Student: The target is an OmpA-like domain-containing protein from unclassified Acidobacteriota, possibly just one domain of it. Its sequence is: MNAERPLDDNFFDFDKSEIRADARGPLQKNVDWMRRWTSTQVTIEGHCDSRGSAEYNLGLGTRRATAVKDYMVSLGVPANRIIIISKGKEQPFCTVENEACWQQNRRGHFLITAK

The starting design is a minibinder of 63 residues: MTEEEMKKEFLEIIKNIKYQPDNYKELYKVQEIFLKMSKGEPVSEEDKEYFERFIEKNKKLLS

Where on the target does it sit?

Tutor: The site spans a target helix bearing Ala54, Glu55 and Leu58, strands that include Glu45, Ile83 to Ser86 and Thr113, and a loop with Lys87, Glu90 and Gln91. The binder meets it with its first two helices and the loop between them. Every structure and every effect on binding here is a computed prediction, not a measurement.

Student: Tell me whether Y24N/F34Y affects how the binder binds the target.

Tutor: It seems to: predicted binding weakens, so the starting design remains the running best. In the binder's second helix, Tyr24 lies against target Ile83 and Thr113, and Phe34 against target Glu55 and Leu58. The variant cannot be placed reliably. Losing a ring at 24 or adding a hydroxyl at 34 could each disturb that packing.

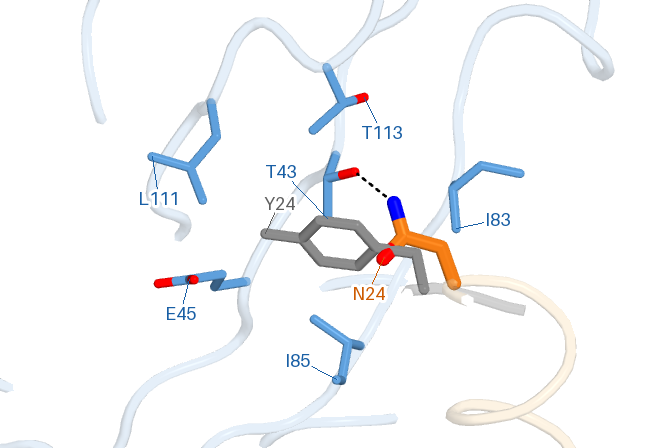
Y24N, with the old side chain in gray, the new one in orange, and target residues including Ile83 and Thr113 in blue. These views use one predicted model apiece and draw its polar contacts as dashes; the text counts only contacts that most of the models share.

Student: Can F10Y/L11H be regarded as beneficial for engaging the target?

Tutor: No, it is predicted to be detrimental and is dropped. In the binder's first helix, Phe10 grazes target Leu58, while Leu11 rests on target Ala54 and Glu90. Both edits add polar groups where nonpolar packing may be needed, though the variant's position is too uncertain to show new contacts.

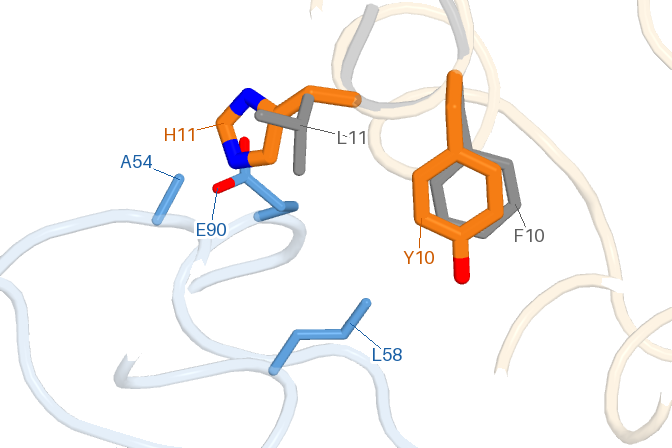
F10Y/L11H laid onto the earlier design's pose, beside target Ala54, Leu58 and Glu90.

Student: Claim: the F10L/Y28F variant is a better binder than the running best. Agree or disagree?

Tutor: Agree, it is predicted to bind far better and becomes the running best. Leu10 still only brushes target Leu58, and Phe28 lies on target Ile84 as the tyrosine did. The changes appear elsewhere. Binder Ile14 reaches target Leu58, Tyr19 hydrogen-bonds to the backbone of target Thr113, and Tyr24 to target Glu45, while these tyrosines leave target Leu111 and Ile83 respectively. The binder may settle differently, but neither edit can be credited alone.

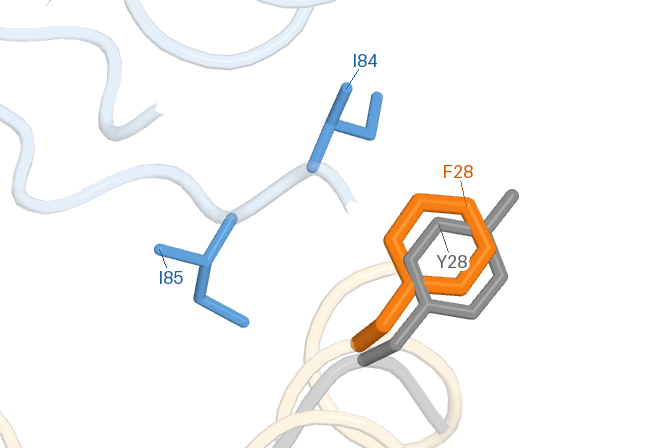
Y28F beside target Ile84 and Ile85.

Student: Does L11V/K15L/L35K affect binding?

Tutor: It seems to: predicted binding weakens greatly, and the edits are discarded. In the running best, Leu11 meets target Ala54 and Glu90, Lys15 also meets that glutamate, and Leu35 covers target Gly59 and Thr62. No dependable arrangement emerges for the variant. Shortening residue 11, removing a positive charge near the glutamate, or pressing a lysine against the target helix could each contribute.

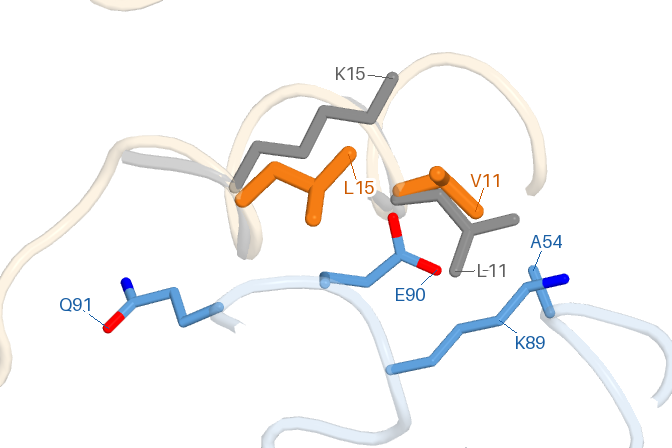
L11V and K15L laid onto the earlier design's pose, near target Ala54, Glu90 and Gln91.

Student: Would K7A/I17L count as beneficial?

Tutor: No, it is computed to be highly detrimental and is not kept. Binder Lys7 forms a salt bridge with target Glu55, which Ala7 hardly reaches, and binder Ser38 also loses its hydrogen bond and packing there. Leu17 keeps the backbone hydrogen bond to target Gln91. A looser hold on the glutamate is a plausible cause, but the altered shape at 17 may matter too.

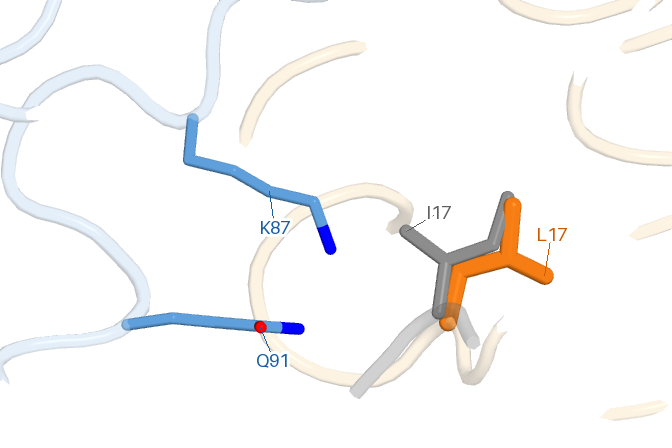
I17L beside target Lys87 and Gln91.

Student: Claim: L10Q/L11H/F28L binds better than the running best. Agree or disagree?

Tutor: Disagree; it is expected to bind far worse, so it is set aside. Binder Leu10 and Leu11 sit by target Leu58, Ala54 and Glu90, and binder Phe28 on target Ile84, but the variant has no trustworthy placement. Histidine at 11 again accompanies a loss, suggesting a preference for nonpolar side chains there, although the other edits cloud that inference.

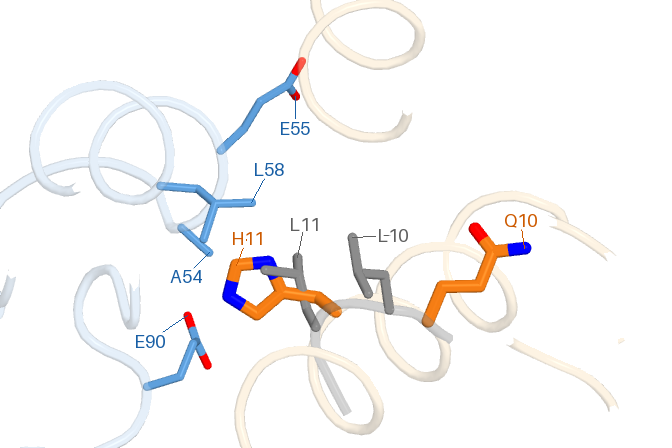
L10Q and L11H laid onto the earlier design's pose, with target Ala54, Glu55, Leu58 and Glu90.

Student: Tell me whether L10M/Q31F/L35K changes binding.

Tutor: It seems to: modelled binding falls sharply, and the running best stands. Binder Gln31 fits against target Leu58, Ile85 and Ser86 and hydrogen-bonds to that serine's backbone, which a phenylalanine side chain cannot do. Lys35 brings charge where leucine covered target Gly59 and Thr62, and Met10 replaces a marginal contact with target Leu58. The variant's pose is unresolved, so these are only candidate causes.

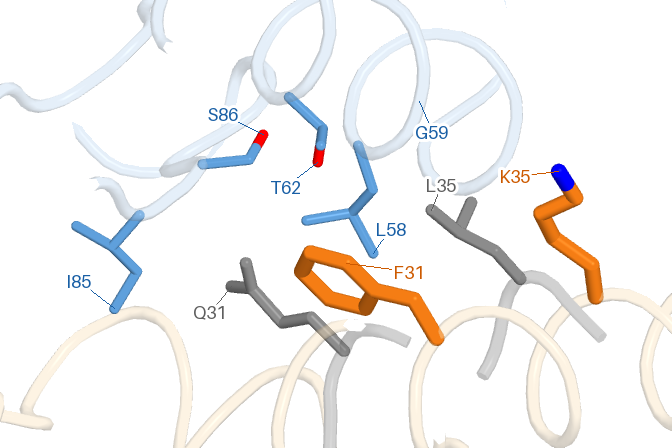
Q31F and L35K with target Leu58, Gly59, Thr62, Ile85 and Ser86.

Student: Can K25W/F34I be regarded as beneficial?

Tutor: No, it is inconsequential in the prediction and is not carried forward. Trp25 lies on target Ile83 as Lys25 did, while Ile34 gives up the phenylalanine's contacts with target Glu55 and Leu58. Binder Lys7, Ile14 and Ser38 also lose interactions with that pair. However, binder Leu11 gains packing on both, and Tyr24 on target Leu111, so gains may offset losses.

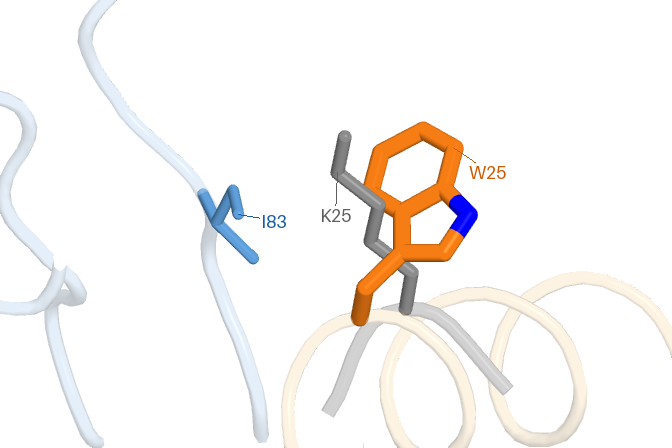
K25W beside target Ile83.

Student: Suppose I claim that L11S/Y24R beats the running best. Do you agree?

Tutor: I disagree; predicted binding is far worse, and both edits are dropped. Binder Tyr24 nestles against target Thr43, Glu45 and Ile85, with hydrogen bonds to target Glu45 and Lys87. Arginine might suit the glutamate, but it lacks the ring and could repel the lysine. Ser11 offers little of leucine's surface to target Ala54 and Glu90. The variant finds no convincing fit that would separate these explanations.

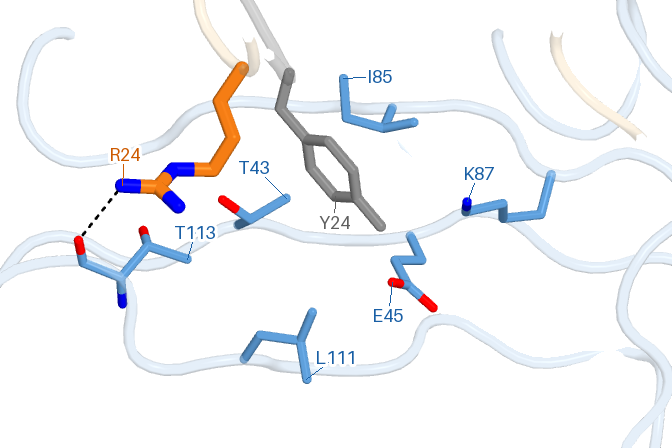
Y24R among target residues including Thr43, Glu45, Ile85 and Lys87.

Student: Does K15Y/L27M affect how the binder holds the target?

Tutor: It doesn't appear to: predicted binding is about the same, and the running best stays. Tyr15 takes over the lysine's packing on target Glu90, and Met27 the leucine's on target Ile85, so both positions seem to allow some variety. Binder Leu11 gains target Leu58, while Tyr19 loses its hydrogen bond to target Thr113 and Gln31 leaves target Ile85.

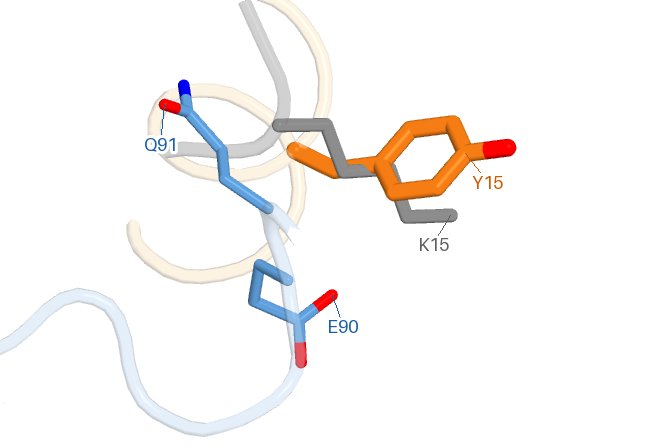
K15Y beside target Glu90 and Gln91.

Student: Is N23E beneficial for engaging the target?

Tutor: Yes, it is predicted to be beneficial and joins the running best. Neither asparagine nor glutamate at this position in the binder's second helix touches the target consistently. The gain elsewhere is binder Leu11 against target Leu58. As a lone edit it earns the credit, but the contacts don't explain how. An effect on the helix or on overall charge is possible.

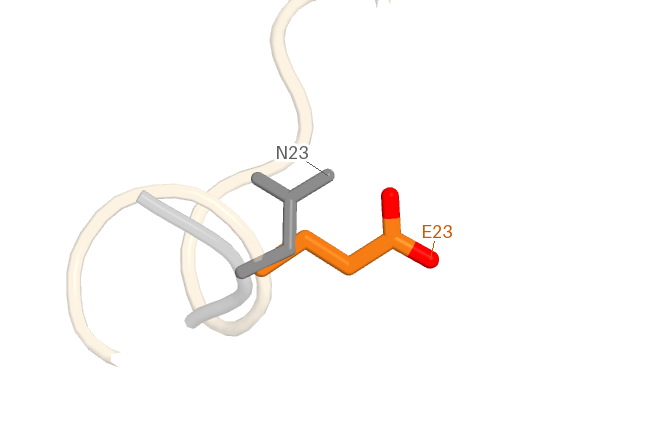
N23E, with no target residue close enough to be drawn.

Student: Claim: T2S/K18E/R53K makes a better binder. Agree or disagree?

Tutor: Disagree; it is modelled to bind worse and is not kept. None of these binder positions has a lasting target contact before or after. Even so, binder Lys15 leaves target Glu90, and Tyr24 trades its hydrogen bond to target Glu45 and packing on Ile85 for contact with Thr113. The effect looks indirect and cannot be assigned to one edit.

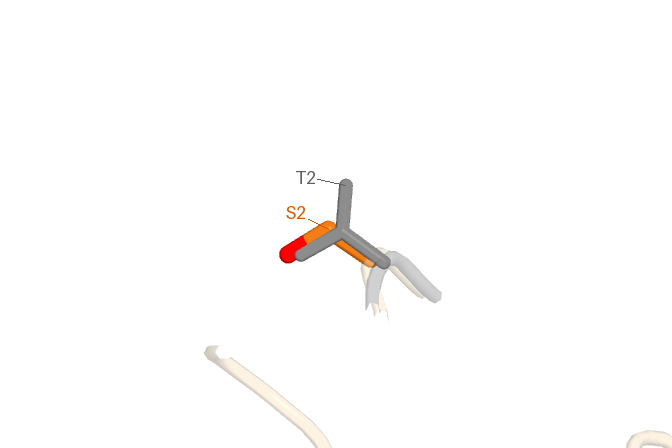
T2S, with no target residue near enough to show.

Student: Tell me whether T2S/F28Q affects binding.

Tutor: It doesn't appear to: computed binding is about level, so the running best is unchanged. Residue 2 stays clear of the target. Where Phe28 rested on target Ile84, Gln28 touches both Ile83 and Ile84 and hydrogen-bonds to the latter's backbone. Meanwhile binder Tyr24 loses its hydrogen bonds to target Glu45 and Lys87, though it and binder Pro21 gain packing around target Thr113. These changes may cancel.

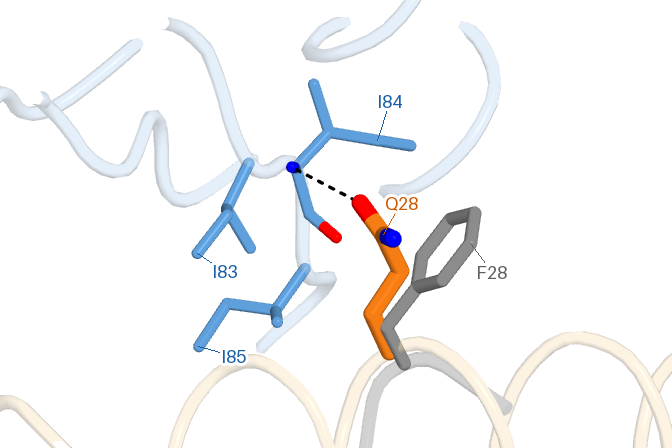
F28Q beside target Ile83, Ile84 and Ile85.

Student: Can I17A be regarded as beneficial?

Tutor: No, it is predicted to be detrimental, so Ile17 stays. Its backbone hydrogen bond to target Gln91 survives with alanine. Binder Tyr24 again loses its hydrogen bonds and, with Pro21, meets target Thr113, but a similar shift came without net cost in the previous round. Perhaps the isoleucine side chain helps shape the binder's loop.

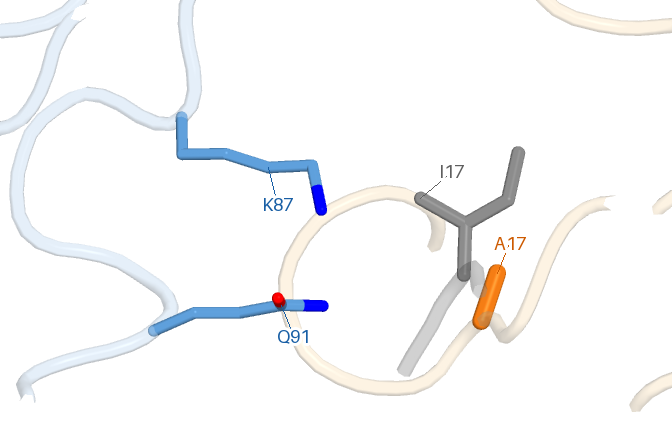
I17A beside target Lys87 and Gln91.

Student: Claim: F34L improves on the running best. Agree or disagree?

Tutor: Disagree; expected binding is far worse, and Phe34 is retained. Its ring lies across target Glu55 and Leu58, whereas Leu34 only skims the latter. Binder Leu35 loses target Thr62, and binder Glu3 comes near the like-charged target Glu55. The ring seems valuable here, yet isoleucine was tolerated alongside K25W in an earlier design, so its importance may depend on the surrounding sequence.

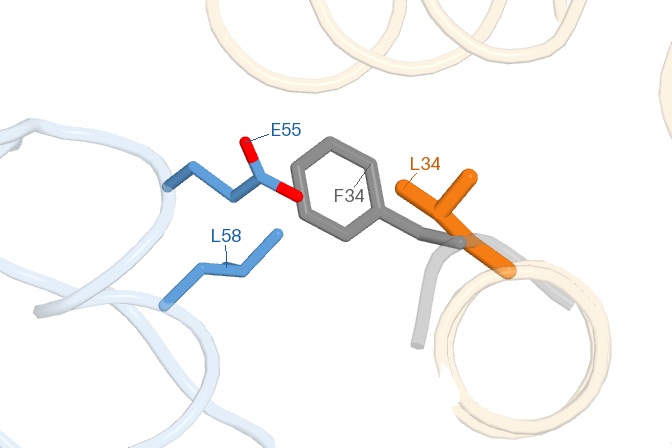
F34L beside target Glu55 and Leu58.

Student: Does E9Q/K18E/F28Q make a difference to binding?

Tutor: It seems to: predicted binding improves, and this becomes the running best. Gln28 again keeps the phenylalanine's contact with target Ile84, adds Ile83, and bonds to the Ile84 backbone. An amide suits a strand's exposed backbone groups. Binder positions 9 and 18 make no persistent target contact in either form. Still, F28Q was neutral with T2S, and K18E appeared in a losing round, so the credit belongs to the combination.

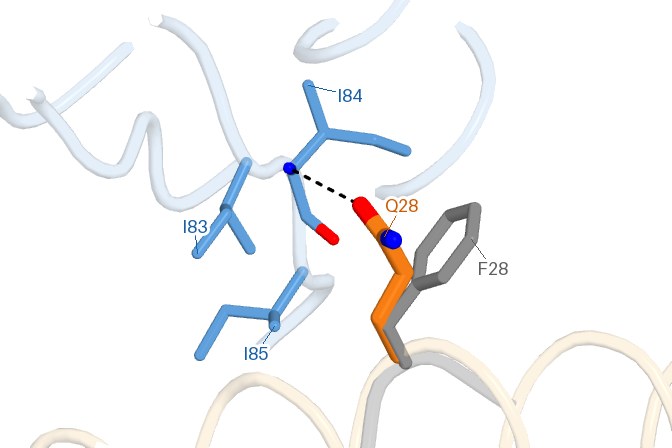
F28Q with target Ile83, Ile84 and Ile85.

Student: Would P21S/Y24L be beneficial for engagement?

Tutor: No, it is strongly detrimental in the prediction and is rejected. Leu24 touches target Ile83, Ile85 and Thr113 but cannot make the tyrosine's hydrogen bonds to target Glu45 and Lys87. Binder Tyr19 takes over those partners, giving up its packing on target Thr113, which Ser21 now grazes where proline had no regular contact. That exchange apparently fails to compensate, and losing proline may also loosen the start of the helix.

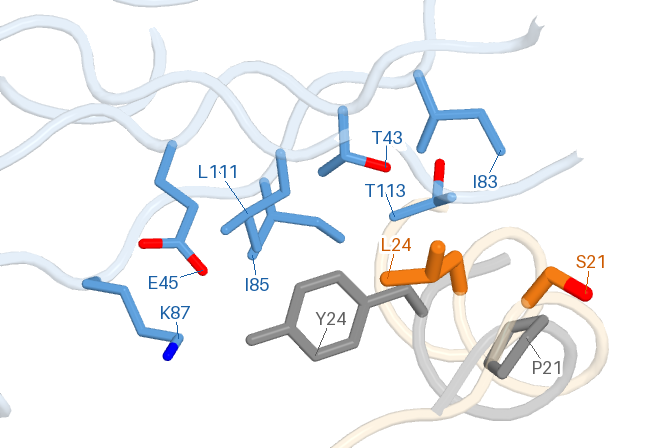
P21S/Y24L among target residues including Glu45, Ile83, Ile85, Lys87 and Thr113.

Student: Claim: I14V/Q28R binds better than the running best. Agree or disagree?

Tutor: Disagree; it is predicted to be about equal and is not adopted. Val14 preserves the isoleucine's packing on target Leu58, Lys87 and Glu90 and its backbone hydrogen bond to target Gln91. Arg28 loses target Ile83 but still touches Ile84 and bonds to its backbone. Keeping those interactions probably explains the tolerance.

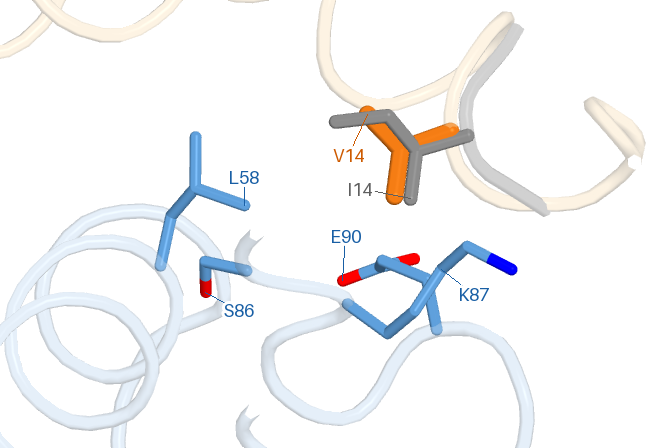
I14V with target Leu58, Ser86, Lys87 and Glu90.

Student: Tell me whether K15M/I17L/Q28I affects binding.

Tutor: It seems to: modelled binding weakens greatly, and the edits are dropped. Ile28 moves to target Ile85, losing the glutamine's packing and hydrogen bond. Met15 only brushes target Glu90 and Gln91, while Leu17 keeps its backbone bond. Binder Lys7, Leu11 and Tyr24 also lose interactions with target Glu55, Leu58 and Lys87 respectively. Phe28 did well without a hydrogen bond, so that loss is unlikely to be the whole story. I17L has now accompanied two large drops, though never alone.

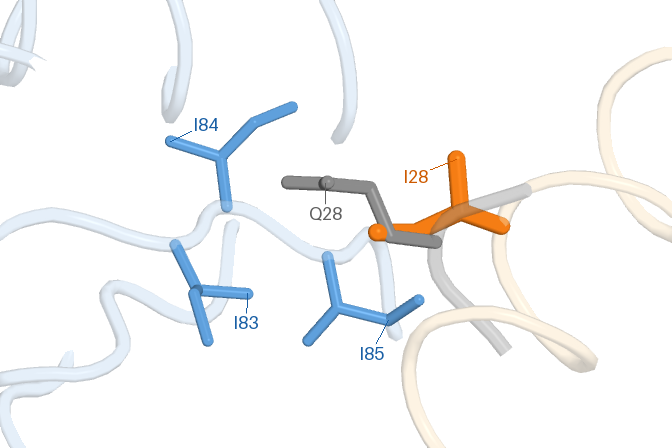
Q28I beside target Ile83, Ile84 and Ile85.

Student: Which design is best overall?

Tutor: The one carrying E9Q/F10L/K18E/N23E/Y28Q relative to the start. Its interface is confidently modelled, and it is predicted to bind far better than the starting design: MTEEEMKKQLLEIIKNIEYQPDEYKELQKVQEIFLKMSKGEPVSEEDKEYFERFIEKNKKLLS

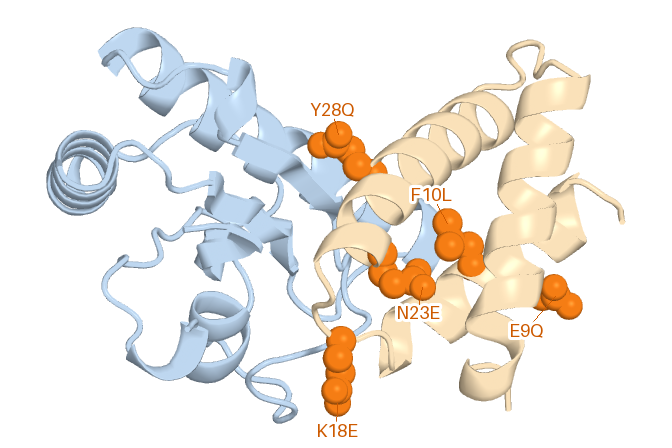
The whole final complex, with the target pale blue, the binder pale orange, and side chains that differ from the start as orange spheres.

Student: What does this target want from a binder?

Tutor: Along the target helix, the predictions favor nonpolar cover from binder Leu11, Phe34 and Leu35, with Lys7 and Ser38 as polar partners for target Glu55. At the target loop, they favor backbone hydrogen bonds to Gln91 from binder positions 14 and 17, with isoleucine or valine at 14 and isoleucine at 17.

On the strands, they favor binder Tyr24, whose ring packs while its hydroxyl can reach target Glu45 and Lys87, supported by binder Tyr19 and a nonpolar residue at 27. Binder glutamines at 28 and 31 suit the backbone of target Ile84 and Ser86, and arginine also serves at 28. Away from direct contact, they favor binder Glu23.

Single edits argue against alanine at 17 and leucine at 34. With less certainty, because the edits came in groups, the predictions also disfavor replacing binder Lys7, Leu11, Tyr24 or Gln31, or putting leucine at 17 or lysine at 35.